The target is a class I SAM-dependent methyltransferase, possibly one domain of it.

Target sequence: MTLGTVLYTLCRKVKPDVVIETGVASGVSSSYILCGLHENNNGVLYSIDLSWREGQSGWLVPDYLRYRWQLIMGRSSDKLPPLLGGLKTIDIFLHDSEHTYQNMLFEYQAAWTHLRPGGLLLSHNIDTNNAFPDFCESVGLKGHVLDNLGGLLKN

Starting nanobody, numbered sequentially along the chain: DVQLVESGGGLVQPGGSLRLSCAASGRTFSIPNMGWFRQAPGKAREFVVAISFDDSTYDAVSLEGRFTISRDNAKNTVYLQINSLRPEDTAVYYCASQDLRKFRRPGSPEAYAYWGQGTLVTVSS

This is the structural model for those sequences.
Amino acid sequence: MTLGTVLYTLCRKVKPDVVIETGVASGVSSSYILCGLHENNNGVLYSIDLSWREGQSGWLVPDYLRYRWQLIMGRSSDKLPPLLGGLKTIDIFLHDSEHTYQNMLFEYQAAWTHLRPGGLLLSHNIDTNNAFPDFCESVGLKGHVLDNLGGLLKN
Amino acid sequence: DVQLVESGGGLVQPGGSLRLSCAASGRTFSIPNMGWFRQAPGKAREFVVAISFDDSTYDAVSLEGRFTISRDNAKNTVYLQINSLRPEDTAVYYCASQDLRKFRRPGSPEAYAYWGQGTLVTVSS
């Protein structure tokens, strides 16, 4: 089961109003999320990607899906807090940016306070360090793991 | 609720310039996404330009860069600078504020929850 298929399925089941993802690259995960939102006829995706070269994050995302998509260029440390403040509440957060302990933990902590009850914290590449299990322990909840994707449900 | 009040419209000659203002009050967000639309008599409302919460801007390609949006956060005001005015720019210009939770690409009026009453720009010799 691919990451993209999992993201699509979760979007179709959760029917989120607001999804945030960090890390876009070519836009494979973005495309699957947006396809889910398109089929739900609901929701928006905000994606944050760091690029020192202008303009090519998400080049794989089909044009017909982009109407629910706002791409934000910059570091998540600069862009994520003000976005969360403006949205106040989100339904799904996906970490897929820089896989360092410090960055992963920062993103989890920032997103968690804004996730609605029943919302999902998702993290890709959790096998690179202990940030995801440490975060789950810090909030007293048990995470779920599928391959290198971690998931934590906010109750 | 958010109230939006446009000002700065009027009669101008072709080739001139004009700056419109949109003052926001009663805001529900610290830094909203804002857009400008226009509607000529007998025509559909048309996207002009938008500015997002992070100051990124989006233009209607057909307007050839003659329309520039800017923002003064201290005054809760956005501006529309219109250069090289042409008679076909005659329209009522509307300011709009987007609900971030209902985001659509900036060109769609359905993406905007709050609208001003509009300010008339007339371009004639």
């Amino acid at each position: 089961m691919t990451l993209g298929t999992v993201l699509y399925t979760l979007c179709r089941k959760v029917k989120p109003d607001v999804v945030i993802e960090t890390g876009v690259a070519s836009g494979v995960s973005s495309s699957y999320i947006l396809c889910g939102l398109h089929e739900n006829n609901n929701g928006v995706l905000y994606s944050i990607d760091l690029s020192w070269r202008e303009g090519q994050s998400g080049w794989l995302v089909p044009d017909y899906l982009r109407y629910r998509w706002q791409l934000i260029m910059g570091r998540s440390s600069d862009k994520l807090p003000p976005l969360l403040g403006g949205l106040k509440t989100i339904d799904i957060f996906l970490h897929d940016s820089e896989h360092t302990y410090q960055n992963m933990l920062f993103e989890y902590q920032a997103a968690w306070t804004h996730l609605r009850p029943g919302g999902l914290l998702l993290s890709h590449n959790i096998d690179t360090n202990n940030a995801f299990p440490d975060f789950c322990e810090s909030v007293g909840l048990k995470g779920h793991v599928l391959d290198n994707l971690g998931g934590l449900l906010k109750n | 609720d958010v109230q939006l009040v446009e000002s700065g419209g009027g009669l101008v000659q072709p080739g001139g310039s004009l700056r419109l203002s949109c003052a926001a009050s009663g805001r529900t967000f610290s830094i909203p996404n804002m857009g400008w639309f226009r509607q000529a008599p007998g025509k559909a409302r048309e996207f002009v330009v938008a500015i997002s919460f992070d100051d990124s801007t989006y233009d209607a390609v057909s307007l050839e860069g003659r329309f520039t949006i800017s923002r003064d956060n201290a005054k809760n005001t956005v501006y529309l600078q219109i250069n090289s005015l042409r008679p076909e720019d005659t329209a009522v210009y509307y300011c709009a504020s987007q609900d971030l939770r209902k985001f659509r690409r900036p060109g769609s009026p359905e993406a905007y929850a709050y609208w001003g009453q509009g300010t008339l720009v007339t371009v004639s010799s």

All structures here are computed, and every statement about binding rests on a prediction rather than a measurement.

What does F53N/R104F do to the starting nanobody?

Result: The candidate far outperforms it in silico and becomes the reference. In CDR2, Phe53 lay against the target's Ile72 and Leu83, whereas Asn53 hydrogen-bonds to target Gln70 and the backbone of Leu71. In CDR3, Phe104 only grazes target Tyr67, but it removes an arginine from beside target Arg68, probably easing repulsion. The pose also shifts: binder Gln98 gains a hydrogen bond to target Gln70, and binder Phe103 moves from target Val44, Trp69 and Gln70 to Tyr67 and Arg68. Neither mutation can take sole credit.

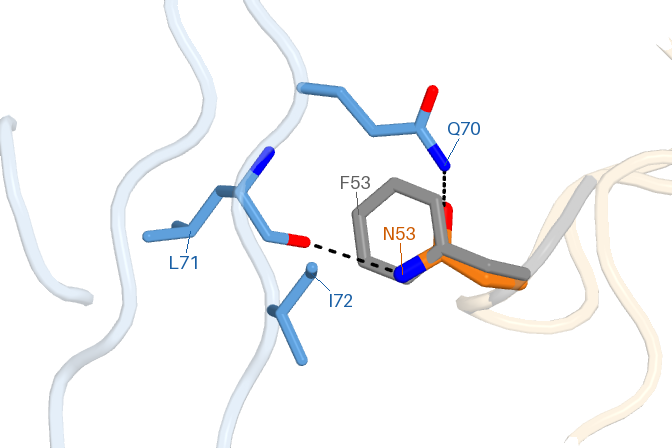
F53N near target Gln70, Leu71 and Ile72, with the old binder laid onto the new pose (old side chain gray, new orange, target blue). Throughout, dashed lines are the polar contacts of just the one model drawn; the discussion ignores those that don't recur across predictions.

How does L100H/R101Y fare in CDR3?

Result: It is expected to be a much weaker binder, and no reliable pose emerges. In the reference, Leu100 nestles against target Tyr46, Gly86 and Leu87, and its backbone hydrogen-bonds to Tyr46. Arg101 forms a salt bridge with target Asp17 and hydrogen-bonds to the backbone of Leu87 and Thr89. Histidine is more polar than leucine and tyrosine lacks arginine's charge, so either could be responsible.

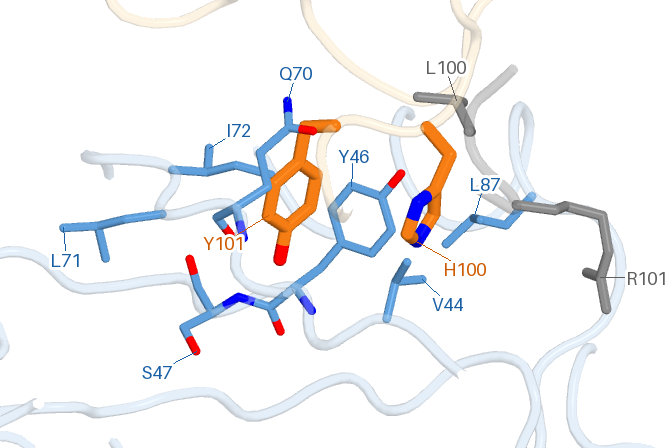
L100H/R101Y laid onto the reference pose, near target Val44, Tyr46, Gln70 and Leu87.

What about I31V/P106A?

Result: The calculation disfavors it. Neither binder position, 31 in CDR1 or 106 in CDR3, touches the target consistently before or after, so contacts do not explain the loss.

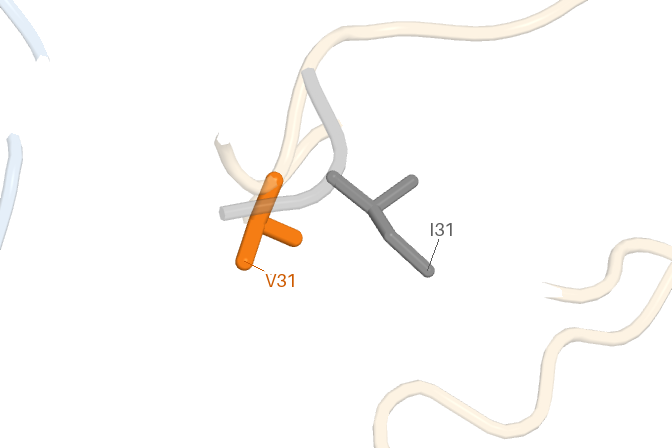
I31V, with no target residue close enough to draw.

How does Q98L/K102R compare with the reference?

Result: This CDR3 pair underperforms badly in silico, leaving the binding mode uncertain. Leucine cannot make the hydrogen bond from Gln98 to target Gln70. Lys102 only brushes target Val44 and arginine keeps its charge, which makes Q98L the likelier cause.

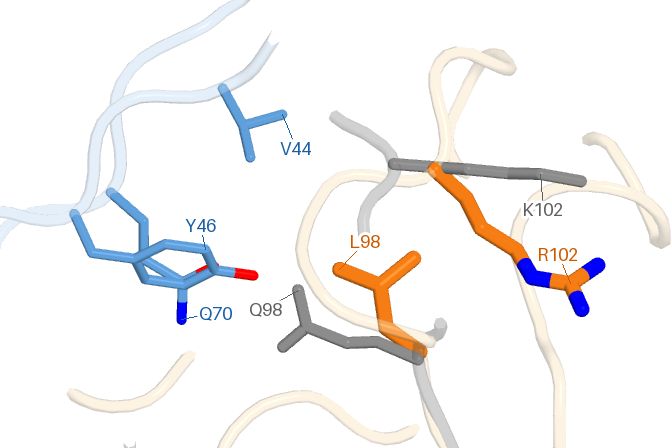
Q98L/K102R laid onto the reference pose, near target Val44, Tyr46 and Gln70.

What happens with L100F/F104E?

Result: A far weaker binder is predicted, with no dependable placement on the target. Phenylalanine keeps binder position 100 hydrophobic, but its ring may fit poorly against target Tyr46, Gly86 and Leu87. Glu104 also puts a charge where a ring lightly touched target Tyr67, and the two effects cannot be separated.

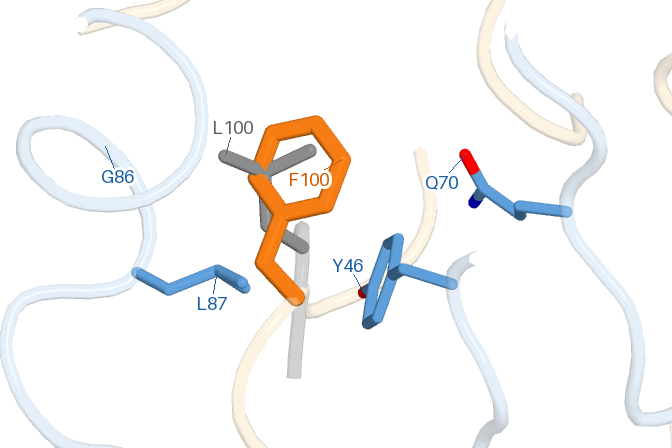
L100F near target Tyr46, Gln70, Gly86 and Leu87.

What does N53H do on its own?

Result: The candidate underperforms in silico. His53 still rests against target Gln70 and bonds to the Leu71 backbone, but the hydrogen bond to Gln70 is gone. Asparagine's compact amide, which can both donate and accept, seems better shaped for this stretch of target strand.

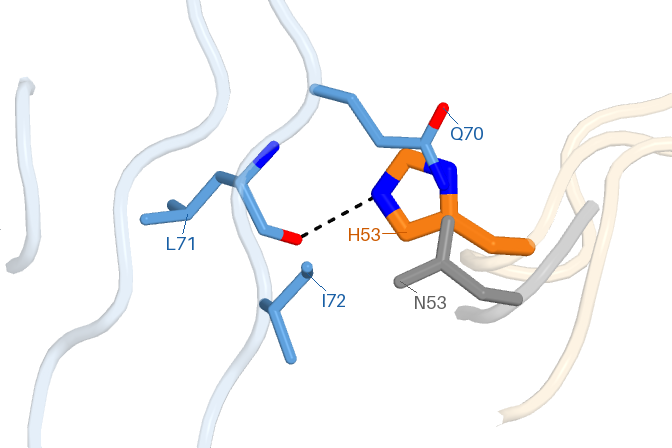
N53H near target Gln70, Leu71 and Ile72.

And N33P/R101Q?

Result: It is strongly disfavored by the calculation, which cannot settle on a pose. Proline in CDR1 lacks the amide through which Asn33 bonds to target Gln70, and it restricts the backbone. Gln101 is shorter than arginine and neutral, so it cannot form the salt bridge with target Asp17. Both losses may contribute.

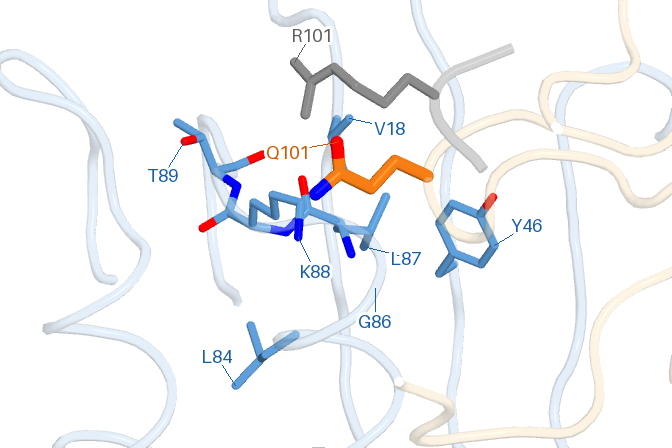
R101Q laid onto the reference pose, near target Val18, Tyr46, Leu87 and Thr89.

Where does S30K/Q98R stand?

Result: It falls far below the reference in silico, without a trustworthy pose. Ser30 in CDR1 makes only glancing contact with target Pro82, while Gln98 bonds to target Gln70. Arginine may be too long to preserve that bond, and the added positive charges may suit a surface bearing Arg68 and Lys79 poorly.

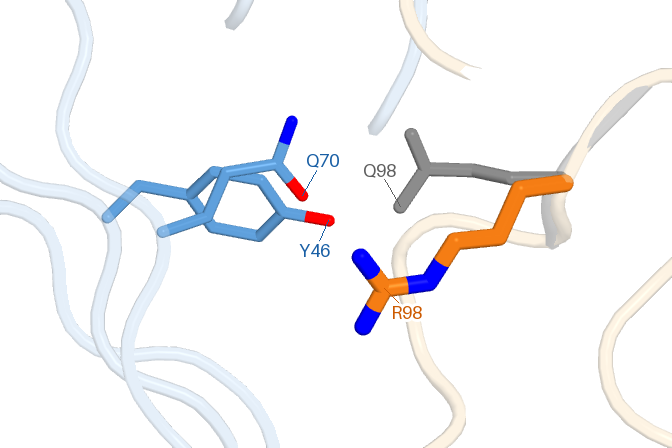
Q98R laid onto the reference pose, near target Tyr46 and Gln70.

What is the effect of L100E/F103Y?

Result: Predicted binding is much weaker, and the complex is poorly defined. Glu100 brings a charge to leucine's largely nonpolar contact with target Tyr46, Gly86 and Leu87, plausibly a costly change. Tyr103 merely adds a hydroxyl to the ring lying against target Tyr67 and Arg68, though its share is unknown.

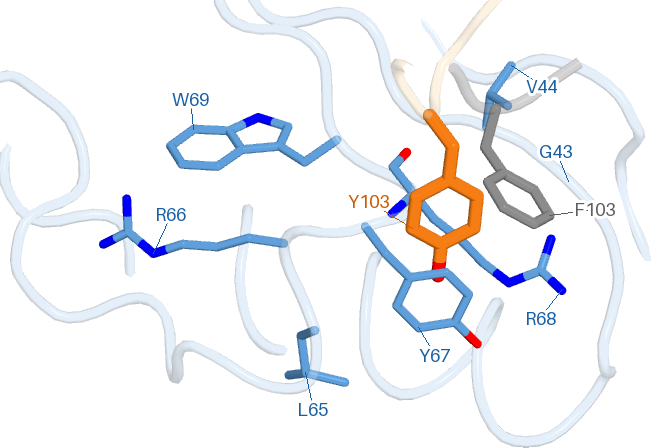
F103Y laid onto the reference pose, near target Val44, Tyr67 and Arg68.

How does Q98N/F103E perform?

Result: The calculation heavily disfavors this candidate and finds no convincing pose. Asn98 retains an amide but is one carbon shorter, perhaps too short to reach target Gln70. Glu103 gives up the ring contact with target Tyr67 and Arg68, and any attraction to that arginine fails to rescue the pair.

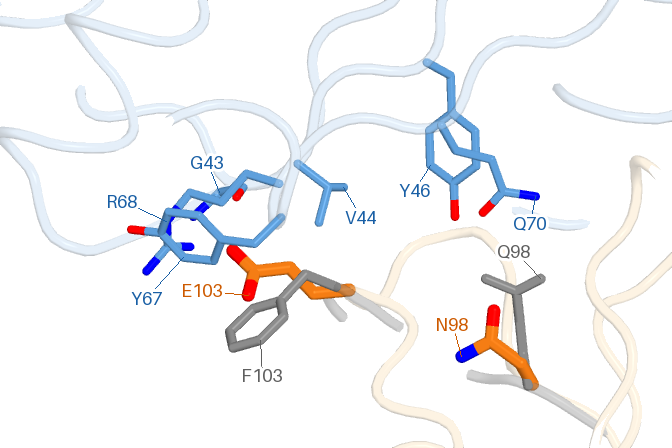
Q98N/F103E laid onto the reference pose, near target Tyr46, Tyr67, Arg68 and Gln70.

What follows from F103P alone?

Result: It is expected to be a stronger binder and becomes the reference. Where Phe103 lay against target Tyr67 and Arg68, Pro103 sits against Val44 and Arg68. An aromatic ring is evidently unnecessary here. Proline's small nonpolar ring may fit better, and its rigidity may steady CDR3.

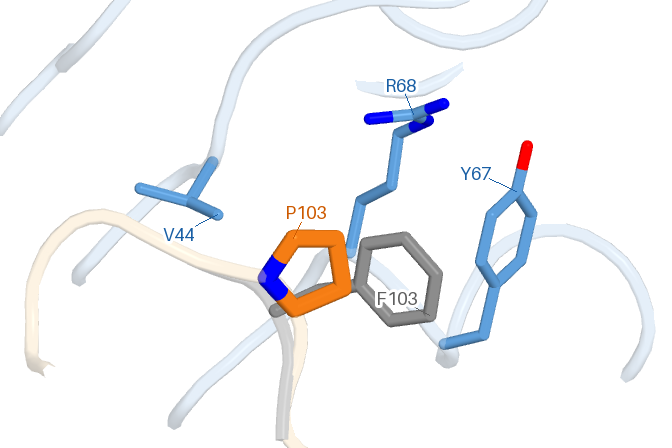
F103P near target Val44, Tyr67 and Arg68.

How about E110D?

Result: It is level with the reference in silico and is not kept. This CDR3 mutation shortens the side chain while preserving its charge, and neither version has lasting contact with the target.

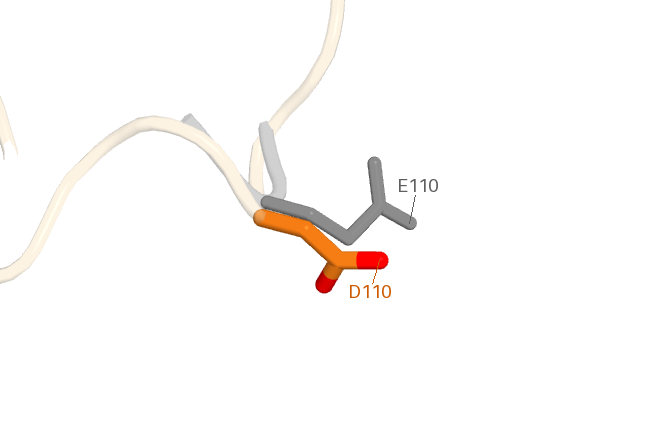
E110D, with no target residue within drawing range.

And the pair P106A/E110D?

Result: Again the prediction is about the same, so the reference stays. Both binder positions remain without steady target contacts. The tolerance of P106A hints that I31V caused the earlier I31V/P106A loss, although the reference has since changed.

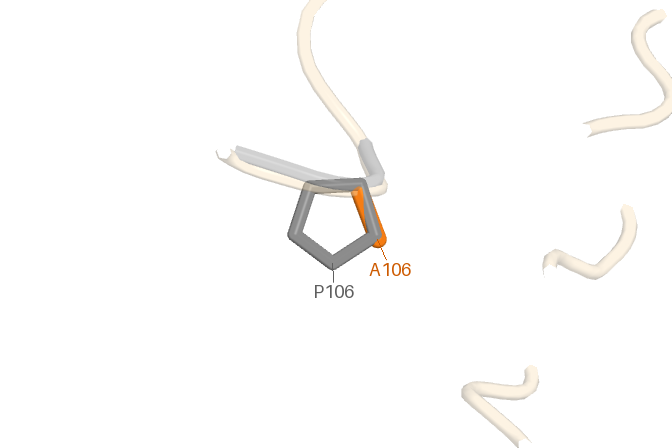
P106A, with no target residue near enough to show.

What comes of Q98N/P103S?

Result: A much weaker binder is expected, with no credible pose. Serine is more polar and flexible than the proline resting against target Val44 and Arg68, and Asn98 again risks the bond to target Gln70. Every candidate altering Gln98 has fared very poorly, though always with a second mutation.

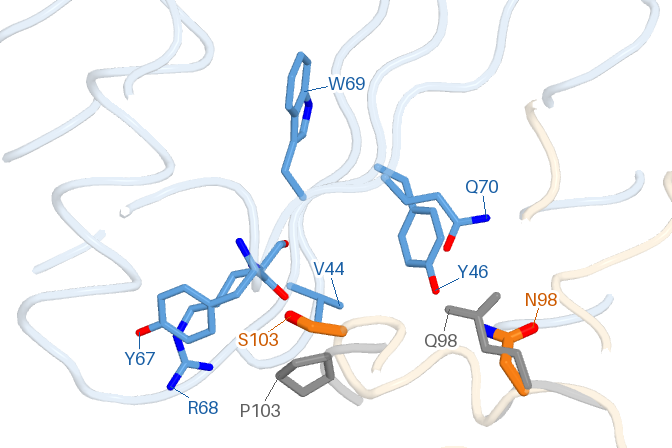
Q98N/P103S laid onto the reference pose, near target Val44, Tyr46, Arg68 and Gln70.

How does I31V/N33L fare in CDR1?

Result: It underperforms in silico. In the current reference, Ile31 lies against target Ile72, Pro82 and Leu83, and Asn33 lightly touches target Gln70. Neither Val31 nor Leu33 keeps a steady contact, suggesting that isoleucine's extra carbon or asparagine's amide helps seat the loop. Binder Pro103 loses target Val44, while binder residues 103 to 105 gain contacts with target Tyr67 that apparently do not compensate.

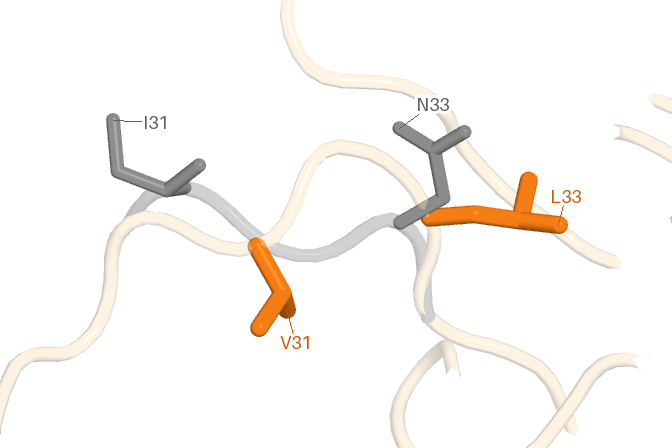
I31V/N33L, with the old binder laid onto the new pose and no target residue close enough to draw.

What does S30D/P32S do?

Result: The calculation favors it, and it becomes the reference. Ser30 had no steady partner in the preceding reference, whereas Asp30 forms a salt bridge with target Lys79. Binder position 32 makes no lasting contact as proline or serine. The new charge pair is the likely benefit, though a more flexible CDR1 could contribute.

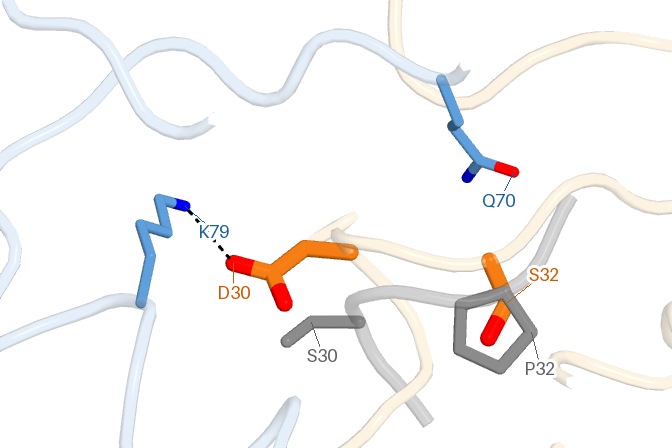
S30D/P32S near target Gln70 and Lys79.

This is the best design overall. It carries S30D/P32S/F53N/F103P/R104F, has a confidently predicted interface, and far outperforms the starting nanobody in silico.

Final sequence: DVQLVESGGGLVQPGGSLRLSCAASGRTFDISNMGWFRQAPGKAREFVVAISNDDSTYDAVSLEGRFTISRDNAKNTVYLQINSLRPEDTAVYYCASQDLRKPFRPGSPEAYAYWGQGTLVTVSS

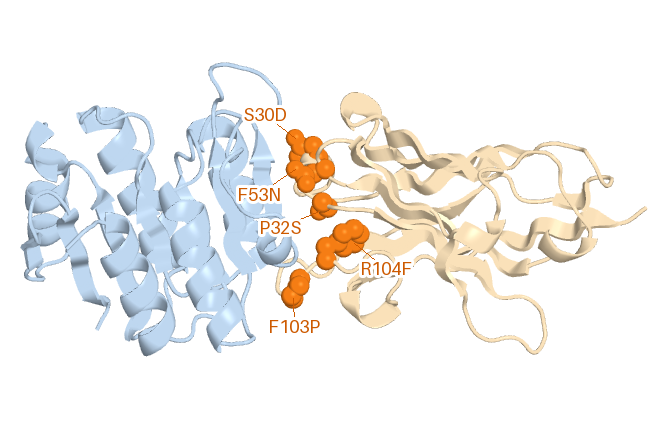
The final complex, target pale blue and binder pale orange, with side chains that differ from the start as orange spheres.

What does this target want from a binder?

The predictions favor amides around target Gln70, supplied by binder Asn33, Asn53 and Gln98, with Asn53 also bonding to the Leu71 backbone. They favor nonpolar side chains at three places: Ile31 against target Ile72 and Leu83, Leu100 against target Tyr46, Gly86 and Leu87, and Pro103 against target Val44 and Arg68. Complementary charges complete the interface, with binder Asp30 meeting target Lys79 and binder Arg101 meeting target Asp17 and the Leu87 and Thr89 backbone.

The calculation disfavors histidine at binder position 53. On the evidence of paired mutations only, it also argues against shortening Ile31, replacing Asn33, Gln98, Leu100 or Arg101, and placing a positive charge near target Arg68. Modest changes at binder positions 106 and 110 make little predicted difference on the late reference.